Client: The target is the Lon N-terminal domain-containing protein from Marinicella, and the sequence may be one domain of it.
Target sequence: MSQHESIEVALFPIPGMVAFPGTTAPLHVFEPRYRAMINHCLDTGALLAVSHTRKALHANSSPKIKKIPVNSLDLNSNLQTYEAFEVFSAGNCELIETTEDGRMHVDIPFKHRLRQLEVIQQVPFKTVRCEIFEDAESLLAPQQLDDMLAGLQQLVLALSQKANPELHAVLMQDDWQNLSAKAFSFQLFTYFKFEPDFMQTVLEQDRVEDRLRLIWQGFSHSI
Starting binder sequence: MKILRVFVKLNGLEIQFPREILEKDPEVKEVYRKLKDGNEEEVEELKEALKKYGFDFEVEVEEF

Predicted complex (target, then binder):
């Protein structure tokens, strides 16, 4: 019977933002409610998780937003307004700068992929208990995984050379070229942003080869 | 809450300009540092500084 270590994190739902281990989110924090959460994390060392959300009603990307009757908003909207996905990433907040008017520039270098186990509190900000979401062992032979990685590395070099020569130079460096398949499957999203729901699906895969297959499919549909 | 993005768009895919270059190029770094607030004048100044890299980079400050 396995024991699961759990950790408590502050949870910051951000519509459209899917955070991956090994990437960094640079945030500009000015609203009092978010500053309280960020200061808590800075003062206590608590991890901050960032999660994508299921469609928020106020995002208004749907034709239904053309109707703004108060009565139609009240039944379904509040249940979905703050719904984070249950898989997300967390890291320690790093304070870069506080401006003279009190706004904060914070980096979050994400370290852990997590799965939510239970909500601890909603107020003053959401805190959740999580388990670390580790990969299952790959079902592929090591050489098969290496071949998949090599193919994707060649693809992103070709794309960056055409679209962004400065990125191409970064991707030619040894620290990128020597990424493991696991690290590549997460850190790719520092430089290549897809639709958020697709990226959330990638994050939720527990096998490296399944993430790499999805990434390949994502490039095929975008190119 | 605000996040700065500098990218080239290719058929719906955003290919990001590397942050480490934004932080290392002295001309770009100075403008990038001023962009911590993300106002339109700062965005246009950053676009001008990026022209030396040869592409029409999109610069967006995304607010949440």
């Amino acid at each position: 019977m396995s024991q699961h270590e759990s950790i408590e994190v502050a949870l910051f739902p951000i519509p459209g933002m899917v955070a991956f281990p090994g990437t960094t989110a640079p945030l500009h924090v000015f609203e009092p409610r978010y500053r309280a959460m960020i200061n808590h994390c800075l003062d206590t060392g608590a991890l901050l998780a960032v999660s994508h959300t299921r469609k928020a009603l106020h995002a208004n990307s749907s034709p239904k937003i053309k109707k703004i009757p108060v009565n139609s908003l009240d039944l379904n909207s509040n249940l979905q307004t703050y719904e984070a996905f249950e898989v997300f990433s967390a890291g320690n907040c790093e304070l870069i700068e506080t401006t003279e008017d009190g706004r904060m520039h914070v980096d979050i270098p994400f370290k852990h992929r997590l799965r939510q186990l239970e909500v601890i509190q909603q107020v003053p900000f959401k805190t959740v208990r999580c388990e670390i979401f580790e990969d299952a062992e790959s079902l592929l032979a090591p050489q098969q995984l290496d071949d998949m990685l090599a193919g994707l590395q060649q693809l992103v070099l070709a794309l960056s050379q055409k679209a962004n020569p400065e990125l191409h130079a970064v991707l030619m460096q040894d620290d990128w070229q020597n990424l493991s398949a696991k690290a590549f499957s997460f850190q790719l999203f520092t430089y290549f942003k897809f639709e958020p729901d697709f990226m959330q699906t990638v994050l939720e895969q527990d096998r490296v080869e399944d993430r790499l297959r999805l990434i390949w499919q994502g490039f095929s549909h975008s190119i | 809450m605000k996040i700065l993005r500098v990218f080239v768009k290719l058929n719906g895919l955003e290919i990001q300009f590397p942050r480490e270059i934004l932080e290392k190029d002295p001309e770009v770094k100075e403008v990038y540092r001023k962009l911590k607030d993300g106002n339109e004048e700062e965005v246009e100044e950053l676009k001008e500084a990026l022209k030396k890299y040869g592409f029409d980079f999109e610069v967006e400050v995304e607010e949440f």

Consultant: Everything said here about structure or binding comes from computational prediction, not from measurement.

Client: The first design carries Glu45→Lys. Glu45 sits on the binder's third helix and has no steady contact with the target. Is predicted binding to the target worse or better with this mutation?

Consultant: Better, by the prediction, so this design becomes the incumbent. Lys45 doesn't touch the target either. Elsewhere, the binder's Asp37 gains a backbone hydrogen bond to the target's Arg103 and another hydrogen bond to His105, while the binder's Glu20 loses one to Tyr191. The contacts at position 45 itself don't explain the gain.

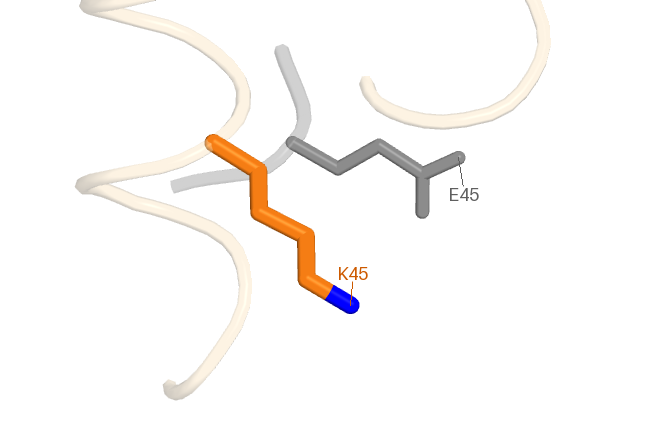
Glu45→Lys, with the old side chain in gray and the new one in orange; no residue of the target, which would be blue, is close enough to be drawn. Dashes in these pictures mark polar contacts in a single prediction; the description keeps to bonds found in a majority of the models.

Client: Next is Gln16→Ser, on the binder's second strand. Gln16 pairs backbone to backbone with the target's Tyr191, makes a backbone hydrogen bond to Asn164, and packs against Tyr191 and Lys193. By the predictions, does Gln16→Ser help or hurt binding?

Consultant: It hurts badly, as modelled, and the incumbent stays. The prediction doesn't settle on a trustworthy placement, so no new contacts can be read. Serine is much shorter than glutamine, which probably leaves less surface to lie against Tyr191 and Lys193.

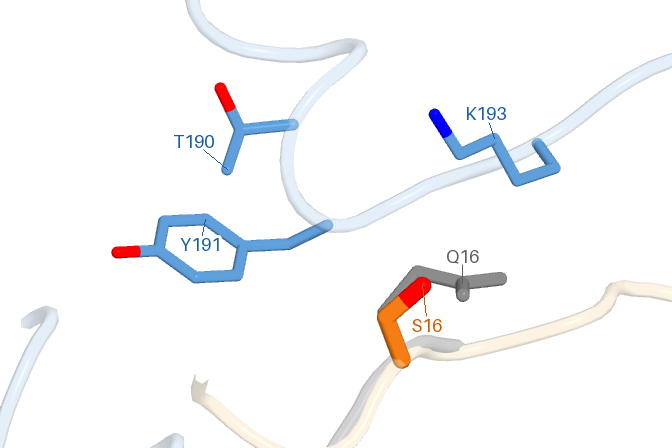
Gln16→Ser, with the target's Thr190, Tyr191 and Lys193.

Client: Now two mutations together: Val8→Ile on strand 1 and Glu20→Lys on helix 1. Val8 only grazes the target's Ala163, and Glu20 has no steady contact in the incumbent. Had the designers chosen this pair, would the binder be expected to hold onto the target more firmly?

Consultant: No, far less firmly, by the prediction. The incumbent is unchanged. Ile8 still just brushes Ala163, and Lys20 still reaches nothing. The binder's Arg5 now sits close to the target's Lys193, and the binder's Phe57 no longer packs against Asn164. Like charges repel, but these small shifts hardly account for so large a drop.

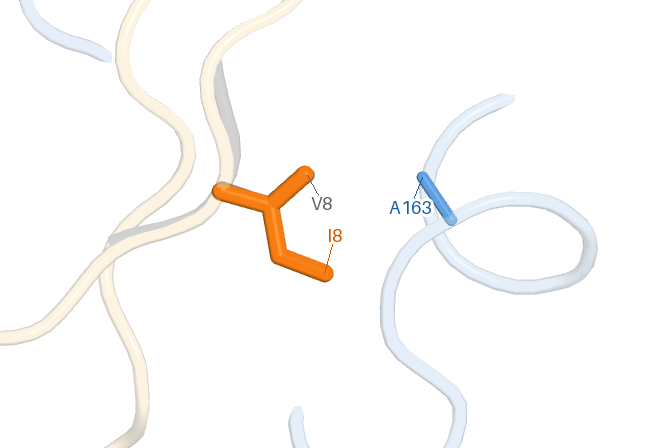
Val8→Ile, beside the target's Ala163.

Client: Suppose Gln16→Ser, Glu20→Lys and Val31→Ala were introduced into the binder. Gln16 has the contacts already described, while Glu20 and Val31, the latter on helix 2, have no steady ones. What would the models expect to happen to its binding?

Consultant: It would probably weaken a great deal, so the incumbent stays. The modelled complex is too uncertain to show what any of the three new residues does. Losing glutamine's longer side chain may again matter, but nothing here separates the three mutations.

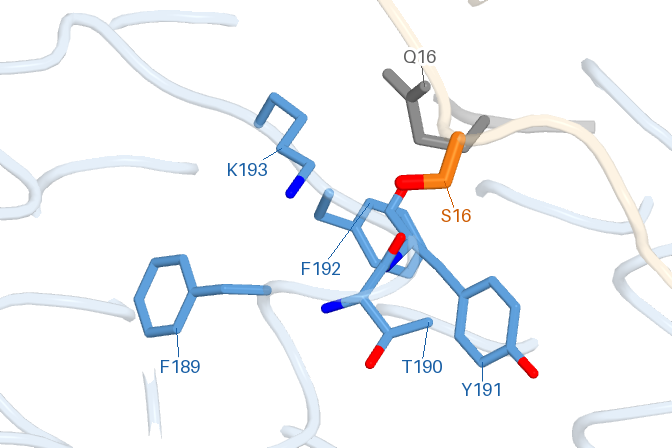
Gln16→Ser, laid onto the earlier design's pose, with the target's Phe189, Thr190, Tyr191, Phe192 and Lys193.

Client: The next design combines Val8→Ile, Gln16→Ser and Glu20→Lys. In the incumbent, Val8 grazes Ala163, Gln16 binds along Asn164, Tyr191 and Lys193, and Glu20 touches nothing steadily. Is predicted binding worse or better with all three?

Consultant: Much worse, by the prediction, and the incumbent holds. Ile8 now packs properly against Ala163. Ser16 keeps its backbone pairing and packing with Tyr191, but loses the hydrogen bond to Asn164 and the packing on Lys193. Lys20 makes no steady contact. Elsewhere, the binder's Phe55 gains packing on Asn164, and its Asn11 loses a hydrogen bond to the backbone of Ser222. The shorter serine plausibly costs contact, though its share can't be isolated.

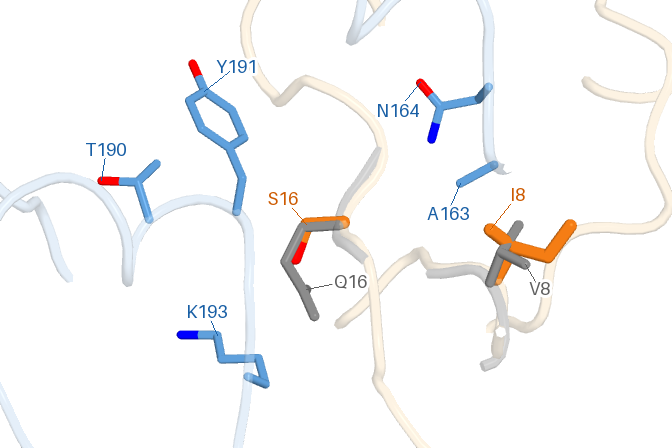
Gln16→Ser and Val8→Ile, with the target's Ala163, Asn164, Thr190, Tyr191 and Lys193.

Client: Leu13→Tyr comes next, on strand 2. Leu13 packs among the target's Phe192, Phe194, Phe219 and Ser222. Does the mutation help or hurt predicted binding?

Consultant: It hurts severely, in the model, and the incumbent remains. No reliable placement emerges for Tyr13, so its contacts are unknown. Tyrosine is bulkier than leucine and carries a polar hydroxyl, which probably suits this largely greasy, phenylalanine-lined patch less well.

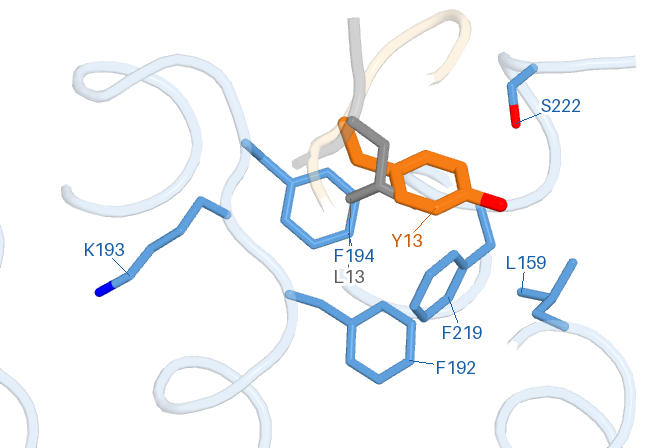
Leu13→Tyr, with the target's Leu159, Phe192, Lys193, Phe194, Phe219 and Ser222.

Client: Had the designers chosen Val8→Ile with Gln16→Ser, would the binder be expected to hold onto the target more firmly? Val8 still only skims Ala163, and Gln16 still has its contacts with Asn164, Tyr191 and Lys193.

Consultant: No, far less firmly, by the prediction, and the incumbent stays. The model gives no dependable pose, so neither new side chain can be assigned contacts. One plausible reading is that the small added bulk of isoleucine doesn't make up for the shorter side chain at position 16.

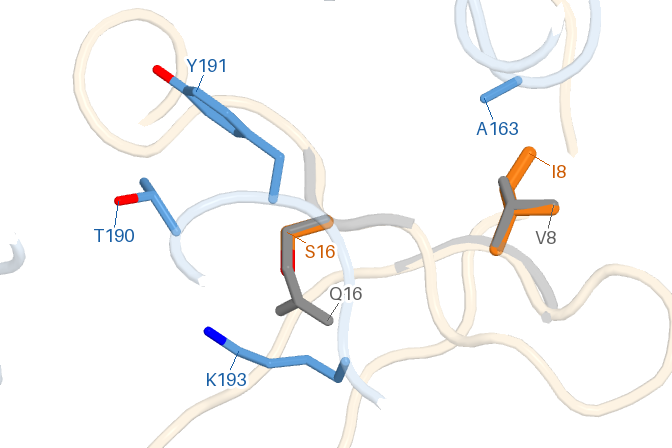
Gln16→Ser and Val8→Ile, with the target's Ala163, Thr190, Tyr191 and Lys193.

Client: Suppose Lys2→Met and Asp37→Ser were introduced together. Lys2, on strand 1, pairs backbone to backbone with the target's His28 and packs on Phe30. Asp37, on helix 2, has a backbone hydrogen bond and a salt bridge to Arg103, plus a hydrogen bond to His105. What is the expected effect on binding?

Consultant: It would probably weaken greatly, leaving the incumbent in place. Met2 keeps the backbone pairing but packs on His28 instead of Phe30. Ser37 has no steady contact left. Other residues do gain: Met1 bonds through its backbone to the target's Glu31, Glu20 to Tyr191, and Arg33 forms a salt bridge with Glu97. Lys36, however, loses a backbone hydrogen bond to His28. Serine has no charge to offer Arg103, a likely part of the loss, though the pair isn't separated.

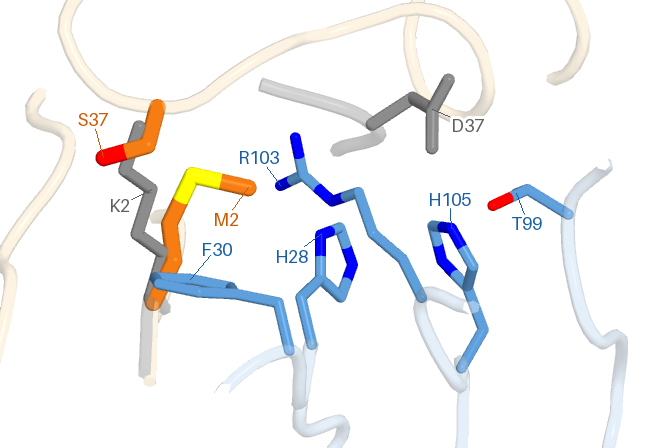
Lys2→Met and Asp37→Ser, with the target's His28, Phe30, Thr99, Arg103 and His105.

Client: Now Glu20→Lys by itself, on helix 1, where the glutamate has no steady contact. Is predicted binding worse or better with it?

Consultant: Worse, according to the prediction, and the incumbent stays. Lys20 makes no steady contact either, and no other contact changes. The contacts don't explain this result.

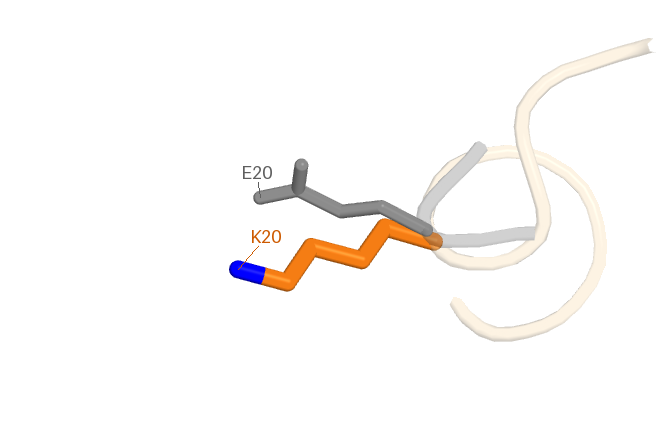
Glu20→Lys; no target residue is close enough to be drawn.

Client: Arg19→Trp is also on helix 1. Arg19 packs on the target's Pro26 and forms a salt bridge with Asp107. By the predictions, does the mutation help or hurt binding?

Consultant: It hurts a great deal, as modelled, so the incumbent is kept. Trp19 only skims Thr190. The binder's Glu20 picks up a hydrogen bond to Tyr191, but Lys2 loses its backbone pairing with His28. The likely reason is charge: tryptophan is large and aromatic but can't replace arginine's positive charge opposite Asp107.

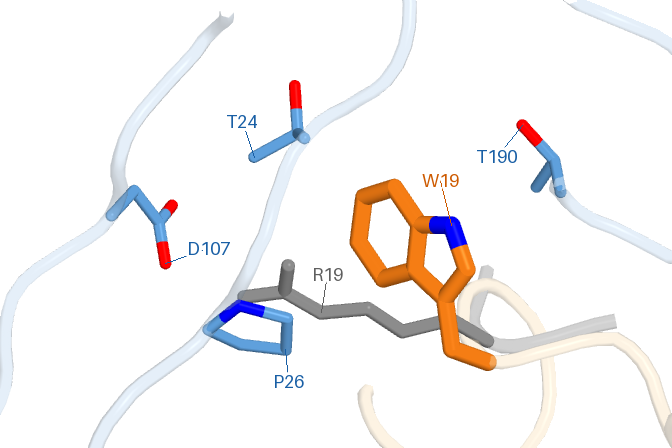
Arg19→Trp, with the target's Thr24, Pro26, Asp107 and Thr190.

Client: Had the designers chosen Gln16→Arg with Phe55→Ile, would the binder be expected to hold on more firmly? Gln16 has its usual contacts with Asn164, Tyr191 and Lys193. Phe55, in a loop, packs on Ala163 and Pro165.

Consultant: No, less firmly, by the prediction. The incumbent stands. Arg16 keeps every contact glutamine had, but puts a positive charge close to the target's Lys193, as does the binder's Arg5. Ile55 merely grazes Ala163, Asn164 and Pro165. Val8 gains packing on Ala163 and Glu20 a hydrogen bond to Tyr191, while Asn11 loses its bond to Ser222's backbone. Repulsion at Lys193 may contribute, but the two mutations aren't tested apart.

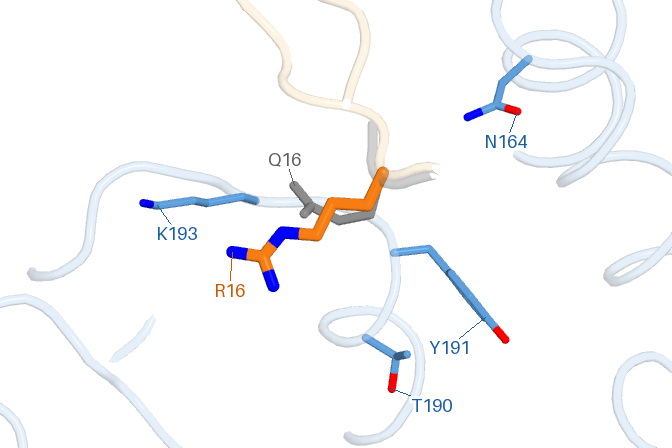
Gln16→Arg, with the target's Asn164, Thr190, Tyr191 and Lys193.

Client: Suppose Glu44→Lys were introduced on helix 3, where the glutamate has no steady contact. What would the models expect to happen to binding?

Consultant: It would probably weaken, and the incumbent remains. Lys44 touches nothing steadily. Met1 gains packing on the target's Tyr34, Ile15 on Ala163, and Glu20 a hydrogen bond to Tyr191. Against that, Gln16, Lys36 and Asp37 lose backbone hydrogen bonds to Asn164, His28 and Arg103 respectively. Those losses fit a weaker interface, but the contacts don't show how position 44 would cause them.

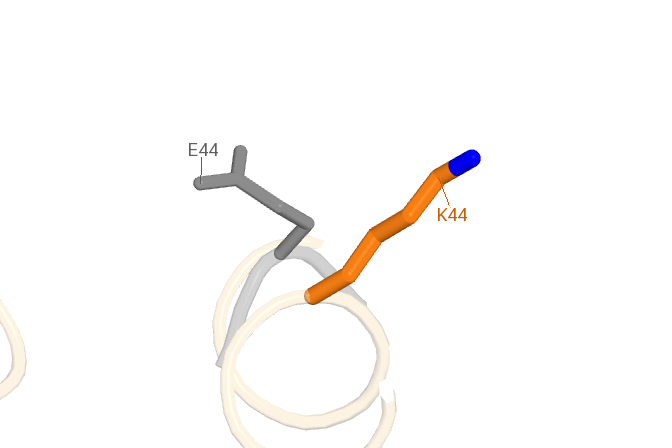
Glu44→Lys; no target residue is close enough to be drawn.

Client: The next design joins Gln16→Ser, Glu20→Lys and Phe55→Asp. Gln16 contacts Asn164, Tyr191 and Lys193, Glu20 has no steady contact, and Phe55 packs on Ala163 and Pro165. Is predicted binding worse or better with the three together?

Consultant: Better, by the prediction, and this design becomes the incumbent. Ser16 keeps its backbone pairing and packing with Tyr191 only. Lys20 and Asp55 have no steady contact. Arg5 now packs on Lys193 despite the like charge, and Ile15 packs on Ala163. Asn11 loses its bond to Ser222's backbone, and Glu14 its packing on Lys193. Gln16→Ser and Glu20→Lys each lose when tried alone, so the gain belongs to the combination, and the contacts don't clearly explain it.

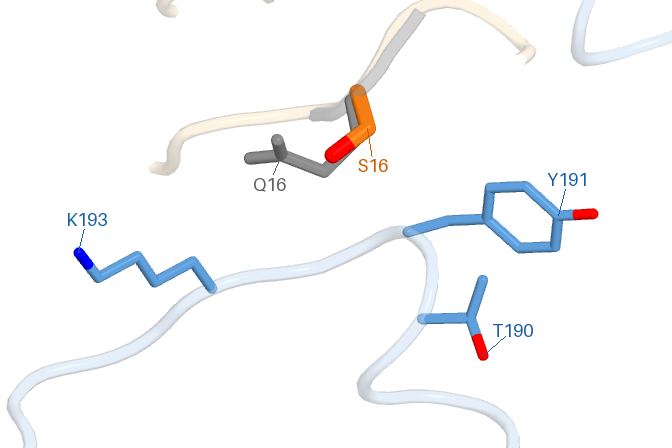
Gln16→Ser, with the target's Thr190, Tyr191 and Lys193.

Client: Ile3→Lys and Phe17→Arg come as a pair. Ile3, on strand 1, packs on the target's Met17 and Leu27. Phe17, in a loop, packs on Asn164 and Glu166. Do they help or hurt predicted binding?

Consultant: They hurt strongly, in the model, and the incumbent stays. The predicted pose is too unsure to give contacts for Lys3 or Arg17. A charged lysine is probably a poor match for greasy Met17 and Leu27, though the effect of Arg17 can't be separated.

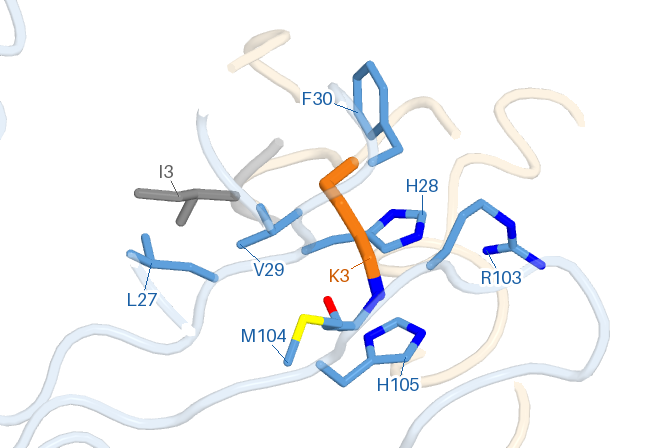
Ile3→Lys, laid onto the earlier design's pose, with the target's Leu27, His28, Val29, Phe30, Arg103, Met104 and His105.

Client: Had the designers chosen Val8→Leu, Leu13→Phe and Ser16→Tyr, would the binder be expected to hold on more firmly? In the incumbent, Val8 packs on Ala163, Leu13 on Phe192, Phe194 and Phe219, and Ser16 pairs with and packs on Tyr191.

Consultant: No, far less firmly, by the prediction, so the incumbent is retained. None of the three new side chains can be placed with confidence. All are larger than the ones they replace, so crowding is a reasonable suspicion, but no single mutation can be blamed.

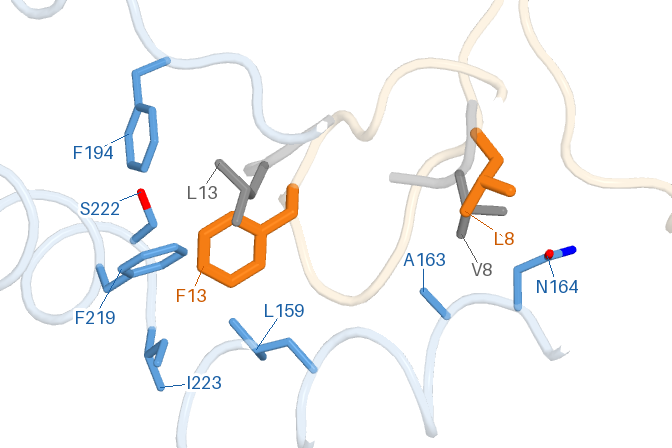
Leu13→Phe and Val8→Leu, with the target's Leu159, Ala163, Asn164, Phe194, Phe219, Ser222 and Ile223.

Client: Suppose Glu44→Lys were introduced into the present incumbent. Glu44 again has no steady contact. What is the expected effect on binding?

Consultant: It would probably weaken, and the incumbent stays. Lys44 still reaches nothing. Leu10 gains packing on the target's Leu159, Leu13 on Ser222, and Glu14 on Lys193. Phe17 loses its packing on Glu166, and Pro18 its packing on Glu166 and Leu167. That lost packing may matter, but its link to position 44 is unexplained.

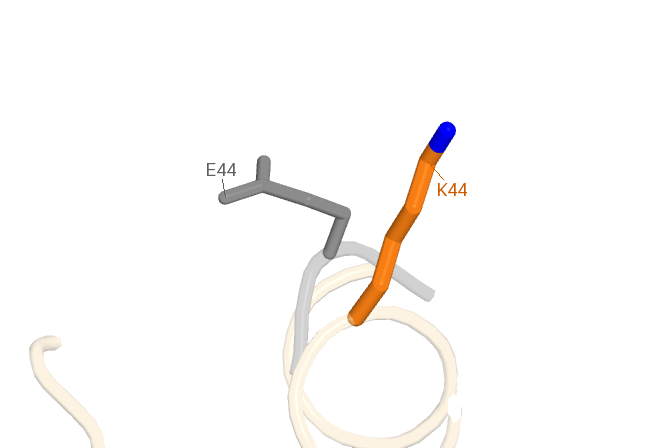
Glu44→Lys in the later incumbent; no target residue is close enough to be drawn.

Client: Next are Lys24→Ser on helix 1 and Leu35→Ala on helix 2, neither original residue having a steady contact. Is predicted binding worse or better with both?

Consultant: Better, by the prediction, so this design is the new incumbent. Ser24 and Ala35 don't touch the target. Lys2 and Asp37 gain packing on His28, while Lys36 and Asp37 lose backbone hydrogen bonds to His28 and Arg103. The contacts don't explain the gain, and the two mutations aren't separated.

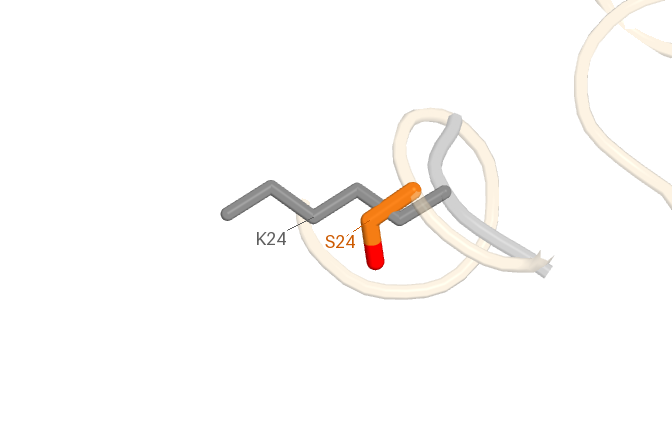
Lys24→Ser; no target residue is close enough to be drawn.

Client: Then Met1→Leu, Ser16→Phe and Phe64→Val. Met1, on strand 1, packs on Phe12, Leu27 and Val29 and bonds through its backbone to Glu31. Ser16 pairs with and packs on Tyr191. Phe64, on strand 3, packs on Ile14 and Pro15. Do these help or hurt predicted binding?

Consultant: Neither; predicted binding is about the same, and the incumbent stays. Leu1 keeps all of methionine's contacts and adds Ile14. Phe16 keeps serine's and adds Lys193. Val64 holds Ile14 but loses Pro15. Elsewhere, Ile3 drops Met17 and Asp37 drops its packing on His28. Gains and losses may roughly cancel.

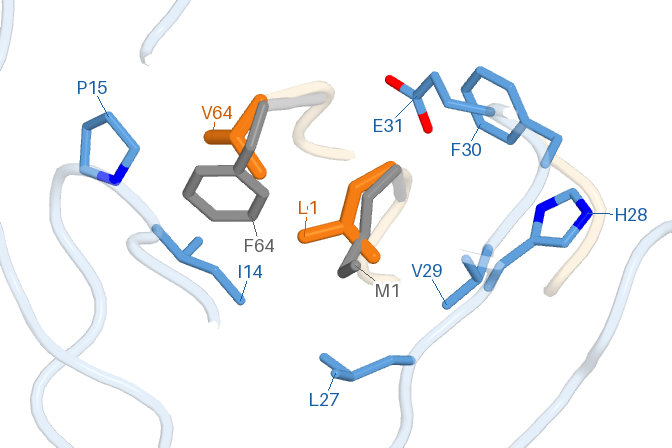
Met1→Leu and Phe64→Val, with the target's Ile14, Pro15, Leu27, His28, Val29, Phe30 and Glu31.

Client: Which design stands as the overall best?

Consultant: The one completed by Lys24→Ser and Leu35→Ala, which also carries Glu45→Lys, Gln16→Ser, Glu20→Lys and Phe55→Asp. It is predicted to bind far better than the start.
Final binder sequence: MKILRVFVKLNGLEISFPRKILESDPEVKEVYRKAKDGNEEEVEKLKEALKKYGDDFEVEVEEF

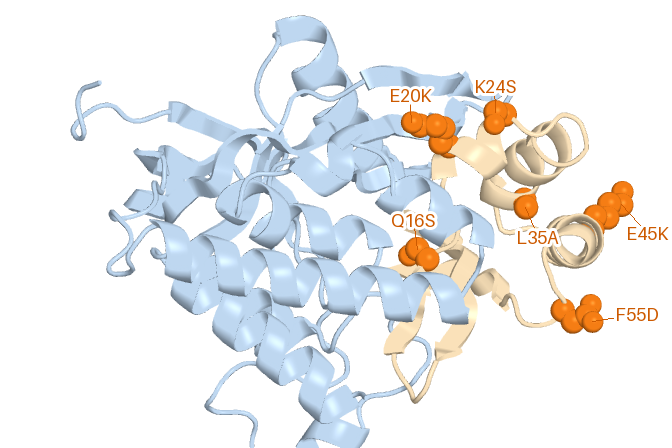
The whole final complex, with the target in pale blue, the binder in pale orange, and the side chains that differ from the start as orange spheres.

Client: What does this target want from a binder?

Consultant: The predictions favor greasy side chains at positions 1 and 3, against the target's Phe12, Met17, Leu27 and Val29. Leucine seems tolerated at position 1, while lysine at 3 appears only in a losing pair. Position 13 favors leucine among Phe192, Phe194 and Phe219: tyrosine alone is much worse, and phenylalanine fails in company. Phe17 and Pro18 pack beside Glu166, and Phe64 against Ile14 and Pro15, where valine seems tolerable.

Charge matters at the rim. Position 19 favors arginine facing Asp107, and tryptophan is a poor swap. Position 37 favors aspartate near Arg103 and His105, though serine was tried only alongside another mutation. Arg33 pairs with Glu97.

Position 16 depends on its surroundings. Its backbone pairing with Tyr191 persists with several side chains, yet serine fails alone and succeeds only within a set. Extra positive charge near Lys193 looks unhelpful there, with some doubt.

Away from the contacts, the predictions favor lysine at 45 but glutamate at 44, for reasons the interface doesn't show. Avoid charge in the greasy patches, bulk at position 13, and judging a mutation by its partners' success.